Target, the bacterial penicillinase repressor: MPQLKESELEVLRILWEQGPQKPAEIQEQFAWIIENGTLRSVLRGLVESGHATREKQGKAYFYRASASKRNMLSKMFRRMADVFTGGSPAELITQLVQAEKLSPDEIEQLRQIAQDEPKRPKKKQRK

Starting binder, an 85-residue minibinder: PSPDPAINYIGALLFPLLGRLLERLMPTMSPAERERMIRAFKSMAREFLVMARAGGGEAEEEVEEALEFADALDDAEAERRRRRR

Folding the sequences together gives this model.
């Protein structure tokens, strides 16, 4: 089936683990053999979708995951809200709370994921 | 202690809850809504599983169980789509 989606996820895993990488370094770390042309197409798609950014250092581009893992989880939650509730993250949280008894900490963490402002992790620094 | 404890905790919380919510809501949905929801859930679960594995596998079991559940729902929905009435 479509290996392109798995290849995108593998790139992101490598970037989350290792930080900024050149395409050759990413290629070497893939769990399977990927052709250079295919990898470049995957990297281009990730940049276009906002999952990665690139910056030029010397004559090479370095790629990094542009969204924090929390930001990606927030996007995931919003997509679920689109499906479950027609686009309301707050309504999704309400339904989850009604479907399951959640602790105050759990509710707060879901609210942080549901916020429209995903630039910064909402886990309080002093904790 | 890993740099992603909040992410792993939220994944361990979120995906099982969404799986239970999915199970509760599926009977009340149109085929198109079910297909969208299952696809979105699987896509998110797979993306999160990659993040969890990169962090050492924390929450991996919870997300894998949720993904297996969604796969079963997807198979059932594909069967309904084939029979369309």
């Amino acid at each position: 089936m479509p290996q392109l989606k798995e290849s995108e996820l593998e790139v992101l895993r490598i970037l989350w683990e290792q930080g900024p990488q050149k395409p050759a370094e990413i290629q070497e770390q893939f769990a399977w053999i990927i052709e250079n042309g295919t990898l470049r197409s995957v990297l281009r798609g990730l940049v276009e979708s906002g999952h990665a950014t690139r910056e030029k250092q010397g004559k090479a581009y370095f790629y990094r995951a542009s969204a924090s893992k929390r930001n990606m989880l927030s996007k995931m939650f919003r997509r679920m809200a689109d499906v479950f509730t027609g686009g309301s993250p707050a309504e999704l949280i309400t339904q989850l709370v009604q479907a399951e008894k959640l602790s105050p900490d759990e509710i707060e963490q879901l609210r942080q994921i549901a916020q429209d402002e995903p630039k910064r992790p909402k886990k309080k620094q002093r904790k | 202690p890993s740099p992603d404890p909040a992410i792993n905790y939220i994944g361990a919380l979120l995906f099982p809850l969404l799986g239970r919510l999915l199970e509760r809501l599926m009977p009340t949905m149109s085929p198109a809504e079910r297909e969208r929801m299952i696809r979105a859930f699987k896509s998110m679960a797979r993306e999160f599983l990659v993040m969890a594995r990169a962090g050492g596998g924390e929450a991996e079991e919870e997300v894998e169980e949720a993904l297996e559940f969604a796969d079963a729902l997807d198979d059932a929905e594909a069967e309904r789509r084939r029979r369309r009435r």

All structures here, and every gain, loss or lack of change in binding, are computational estimates rather than measurements.

F15W, in the binder's first helix, leaves predicted binding about the same. Neither the starting design nor this variant settles reliably on the target, so there are no contacts to compare. The starting design remains the parent sequence.

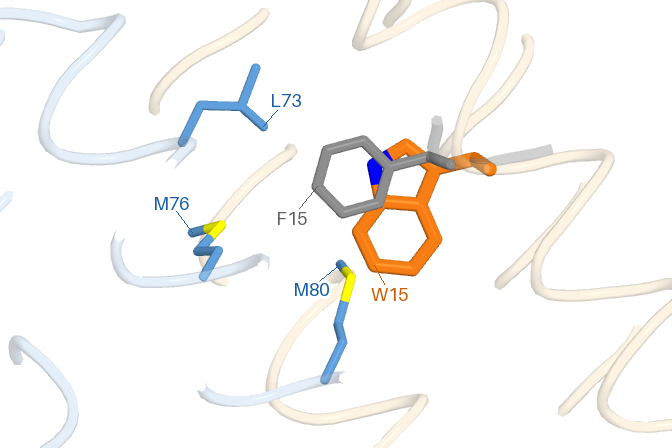
F15W near target L73, M76 and M80, with the old side chain gray, the new one orange and target residues blue. In every panel, a dashed line is a polar contact in that particular model; only those that persist from model to model count as bonds in the text.

L13R+A54G is predicted to boost binding greatly. The binder now takes a defined position, with its R13, on helix 1, forming a salt bridge to target E106, which leucine could not do. G54, in a loop, has no lasting contact with the target. The charge pair is a plausible source of the gain, although the glycine could contribute by changing the loop's shape. This variant becomes the parent sequence.

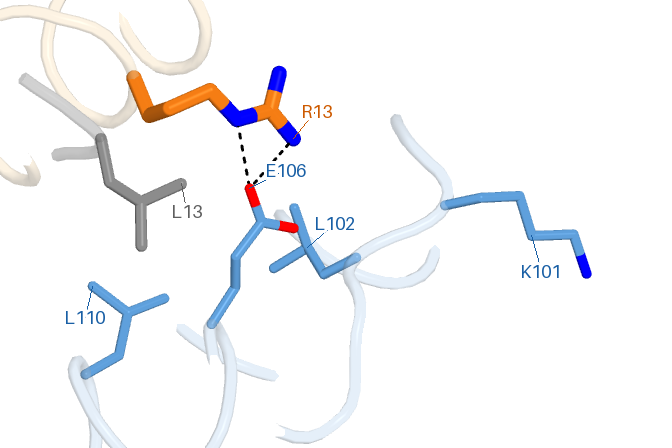
L13R with target K101, L102, E106 and L110.

E47Y is a far poorer predicted binder. In the parent, this helix 2 glutamate rests against target L9 and pairs with target R79; with tyrosine, the binder's placement becomes uncertain altogether. The salt bridge is gone, but the greater problem may be fitting a bulky ring here. E47 is retained.

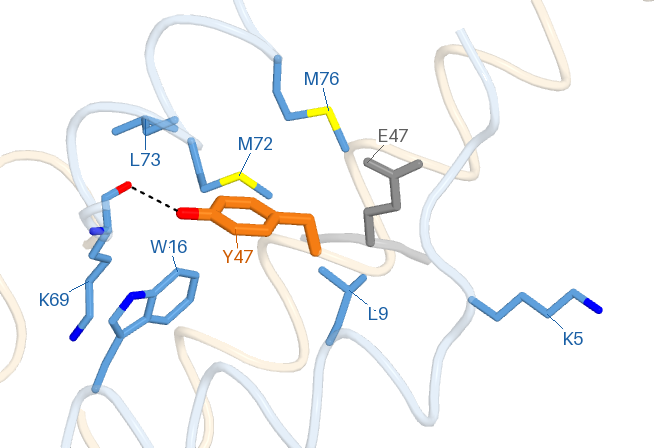
E47Y with target L9, W16, M72 and M76.

V50I is predicted to bind more tightly. On helix 2, valine lies against target L9 and E10, and isoleucine keeps both while also reaching target E6. Binder R46 gains a salt bridge to that same E6, though binder M44 loses touch with target M76. The extra carbon probably fills out this edge of the interface. I50 is carried forward.

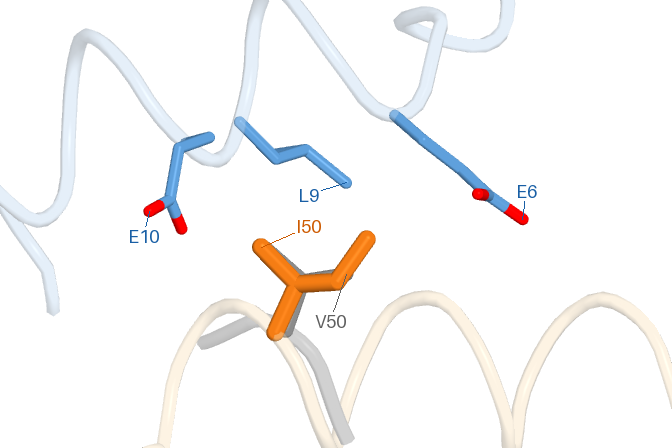
V50I with target E6, L9 and E10.

L25Y+M37Y is predicted to diminish binding. L25, on helix 1, only grazes target F84 and Q95, and Y25 makes no persistent contact. On helix 2, M37 covers target V83 and F84, whereas Y37 keeps only V83. Binder M51 picks up target M72, but binder L17, R20 and L21 lose target L102, E100 and F84, respectively. Poorer coverage of the hydrophobic F84 may explain the decline, and neither mutation is kept.

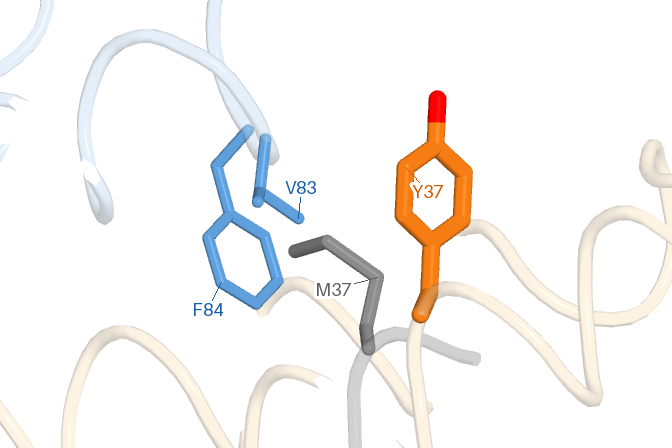
M37Y with target V83 and F84.

With L18V+M37F, predicted binding is essentially unchanged. L18, on helix 1, sits against target M80 and F84, while the shorter valine just brushes target M80 and L96. F37 preserves the methionine's contacts with target V83 and F84, and binder R20 loses target E100. Position 37 thus seems to accept a ring without a hydroxyl, but the parent sequence stays.

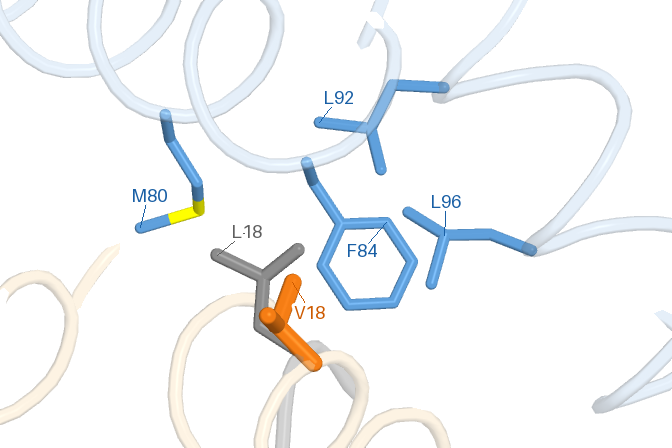
L18V with target M80, F84, L92 and L96.

L14F+L21Y+L22V, all on helix 1, is predicted to bind much worse. F14 keeps the leucine's contacts with target F77, M80 and L110 and adds target L92 and L96. Y21 holds target F84 but gives up L96, V22 still meets F84, and binder R20 loses target E100. The contacts do not readily explain so large a drop; the phenylalanine may crowd a site that leucine already fills. The variant is discarded.

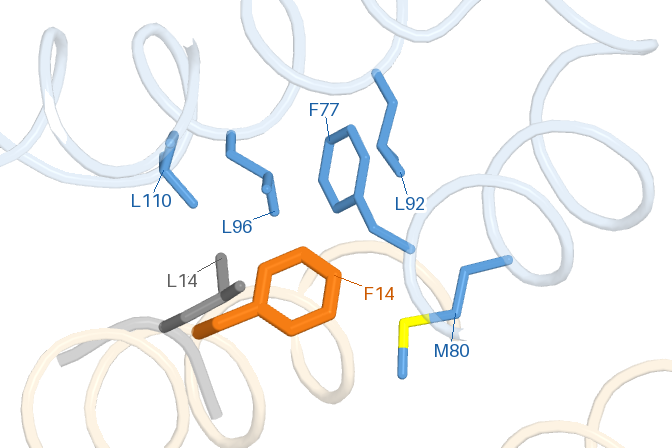
L14F with target F77, M80, L92, L96 and L110.

P1R+I7F+E47R is a poorer predicted binder. At the N terminus, R1 skims target E17, where proline had no stable contact. On helix 1, F7 keeps the isoleucine's contact with target L73 but not K69. R47 lies against target Q3 and L9 and hydrogen-bonds to the backbone of target L4, but cannot pair with the positive target R79. Binder R46 also loses its salt bridge to target E6. The new contacts apparently fail to offset the losses, and the parent is unchanged.

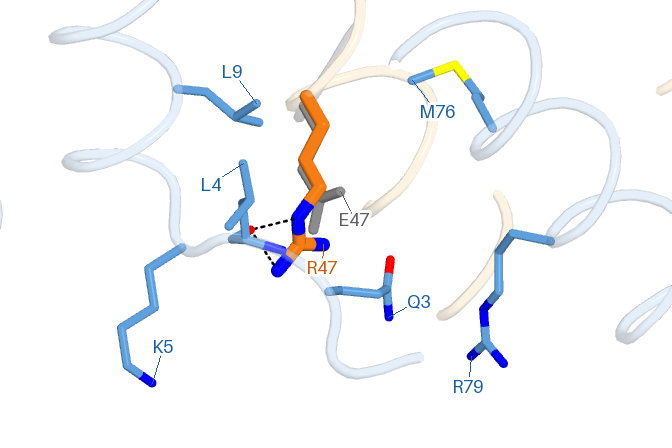
E47R with target Q3, L4, L9 and R79.

L14E+M44Q is predicted to diminish binding sharply. In the parent, L14 nestles among target F77, M80 and L110, and M44, on helix 2, lies along target R79 and M80. The variant has no dependable bound arrangement. Burying a charge and a polar amide against largely nonpolar surface is likely costly, though their shares cannot be separated. Both mutations are dropped.

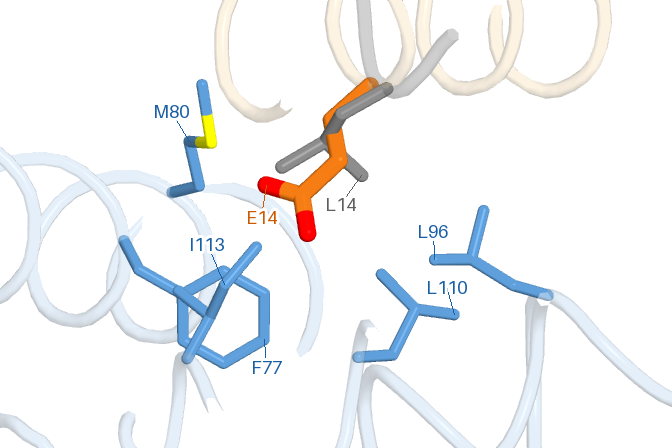
L14E, overlaid on the parent's pose, with target F77, M80, L96, L110 and I113.

F41H is predicted to bind more weakly. The helix 2 phenylalanine touches target F84 only lightly, and histidine makes no consistent contact. Helix 1 contacts shift too: binder Y9 gains a hydrogen bond to target E106 but loses Q109 and L110, binder L14 and L17 gain target L96, and L17 loses target L102. These distant effects suggest that F41 helps position the binder's helices. It stays in place.

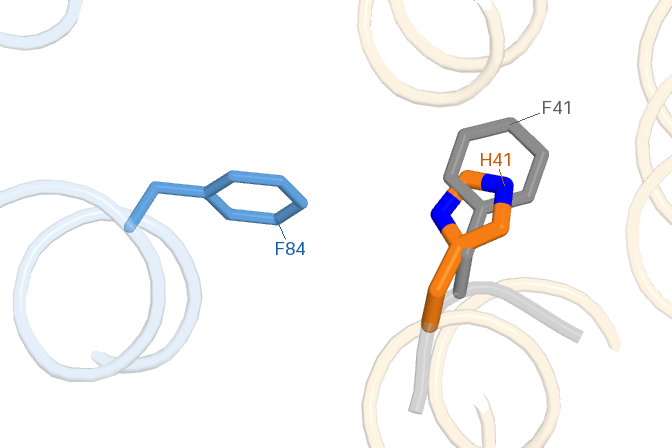
F41H with target F84.

Y9H+L14F+L18Y is a much poorer predicted binder. On helix 1, Y9 hydrogen-bonds to the backbone of target E106 and lies across target Q109, L110 and I113, while H9 merely grazes E106. F14 retains only target L110, losing F77 and M80. Y18 adds target L96 to M80 and F84, and binder M44 regains target M76. The reduced packing at binder positions 9 and 14 probably outweighs these additions, and the parent stands.

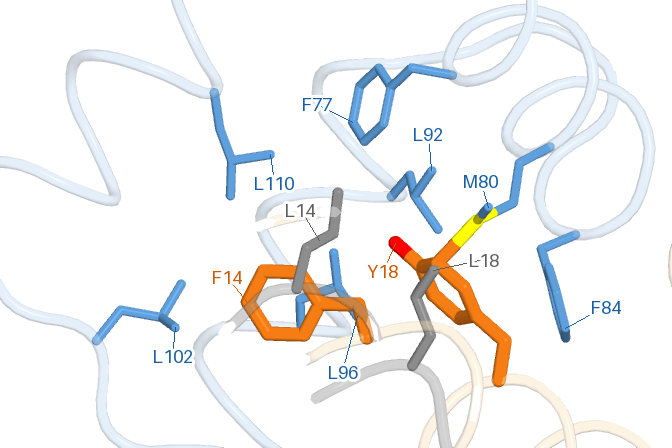
L18Y and L14F with target F77, M80, F84, L96 and L110.

L18F+R24I+F48Y is predicted to bind far more weakly. F18 trades target F84 for F77, L92 and L96 while keeping M80. I24, on helix 1, still meets target A99, and Y48, on helix 2, still meets target L73 and M76. Binder L25 and M44 gain target F84 and M76, but binder L14, R20 and R46 lose target M80, E100 and E6, respectively. The ring at 18 may displace its neighbors, and the hydroxyl at 48 may suit its nonpolar surroundings poorly. None is carried forward.

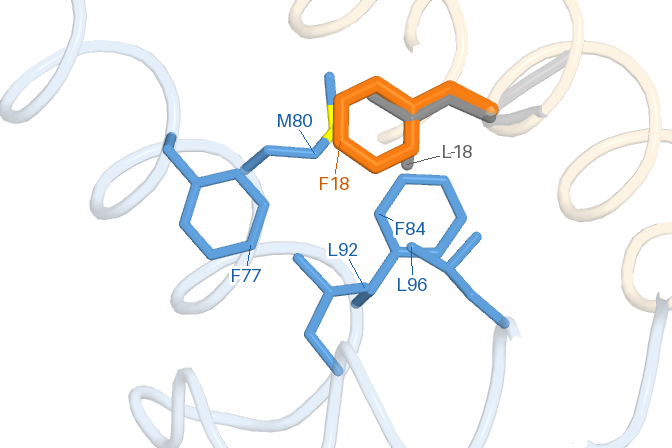
L18F with target F77, M80, F84, L92 and L96.

I7T+M44L+E47S is a better predicted binder. T7 gives up target L73 but stays against target K69 and adds a hydrogen bond to it. L44 preserves the methionine's contacts with target R79 and M80. S47 only brushes target L9 and M76, so the salt bridge to R79 is dispensable in this combination. Binder Y9 gains a hydrogen bond to target E106, while binder L17 and R20 lose packing against target L102 and E100. The new hydrogen bonds may help, but no single mutation can be credited. This is the new parent sequence.

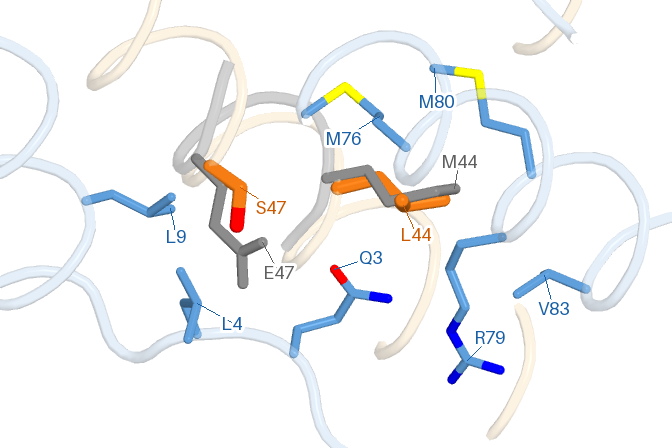
M44L and E47S with target L9, M76, R79 and M80.

L17A+A52I is predicted to bind far worse. A17, on helix 1, still touches target E100, as leucine did. On helix 2, A52 grazes target K69, but I52 has no stable contact. Binder M51 gains target M72 and L73, while binder T7 loses target K69 entirely and binder Y9 loses its hydrogen bond to target E106. The size changes may shift how the helices sit, and the variant is set aside.

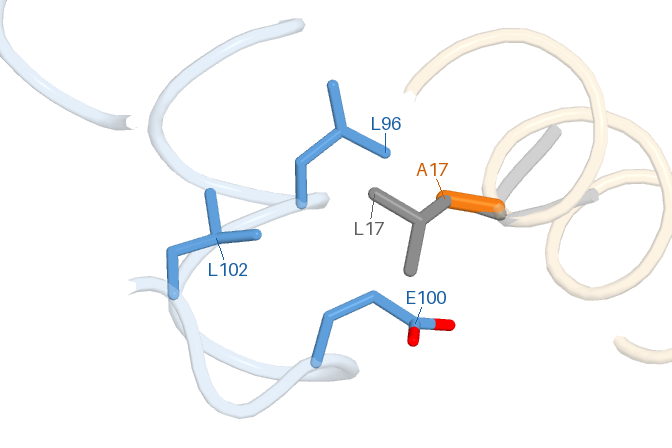
L17A with target L96, E100 and L102.

A6S+L44K+F48Y is predicted to diminish binding greatly. On helix 1, position 6 exchanges faint contacts with target R70, L73 and I113 for a faint one with Q109. K44 keeps target R79 and M80 and hydrogen-bonds to target Q3, but brings its positive charge close to R79. Y48 holds target L73 and loses M76. Binder T7 loses its hydrogen bond to target K69, and binder Y9 and I10 lose target L110 and L73. Charge repulsion and looser hydrophobic packing are plausible causes. The parent is retained.

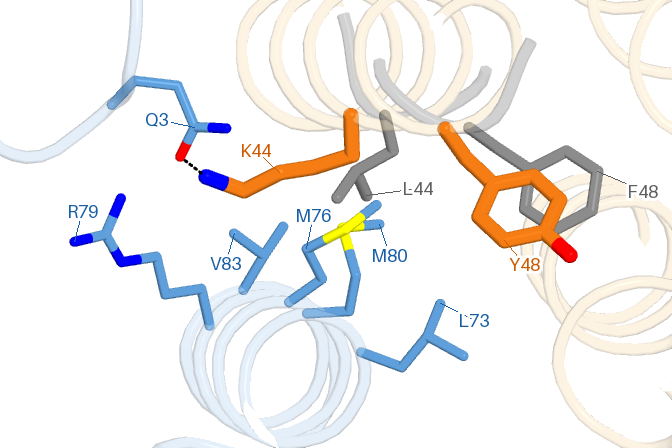
L44K and F48Y with target Q3, L73, M76, R79 and M80.

D4N+A40T is a far poorer predicted binder. Position 4, in a loop, stays off the target in both versions, and T40, on helix 2, meets target V83 just as alanine did. Binder L25 and M51 gain target F84 and M72, while binder T7 loses its hydrogen bond to target K69 and binder Y9 loses target Q109 and L110. The mutated residues' own contacts do not explain the drop, which may be indirect. Neither mutation is adopted.

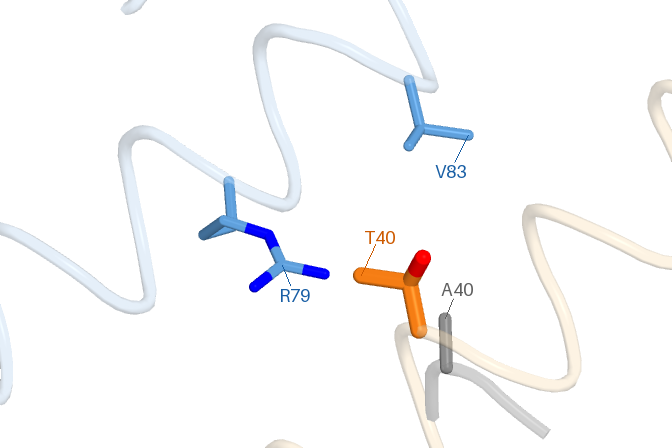
A40T with target R79 and V83.

The best design carries I7T, L13R, M44L, E47S, V50I and A54G. It is predicted to bind far better than the start, with a confidently modelled interface.

Final sequence: PSPDPATNYIGARLFPLLGRLLERLMPTMSPAERERMIRAFKSLARSFLIMARGGGGEAEEEVEEALEFADALDDAEAERRRRRR

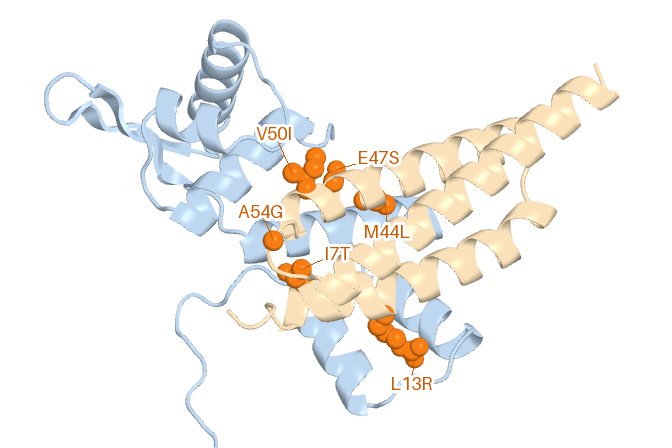
The final complex, with the target pale blue, the binder pale orange and side chains that differ from the start as orange spheres.

The predictions favor a binder whose helices cover the target's hydrophobic surface with closely fitting nonpolar side chains. Binder L14 and L18 flank target M80, with L14 reaching target F77 and L110. Binder L21, L22, M37 and F41 surround target F84, and binder I10, F15, F48 and M51 share target L73 and M76. An uncharged, hydrophobic residue suits binder position 44 beside target R79, and isoleucine is preferred to valine at 50, against target E6, L9 and E10.

Around this core, the predictions favor complementary polar groups. Binder R13, R20, R46 and R53 pair with target E106, E100, E6 and E10, respectively, although R53 also lies near the like-charged target R13. Binder T7 and Y9 hydrogen-bond to target K69 and E106.

The models argue against tyrosine at binder position 47, where serine is accepted, and histidine at 41. Judging only from combined mutations, they also disfavor aromatic rings at 14 and 18, a charge at 14, glutamine or lysine at 44, and tyrosine at 48. Reaching more target residues does not by itself improve predicted binding.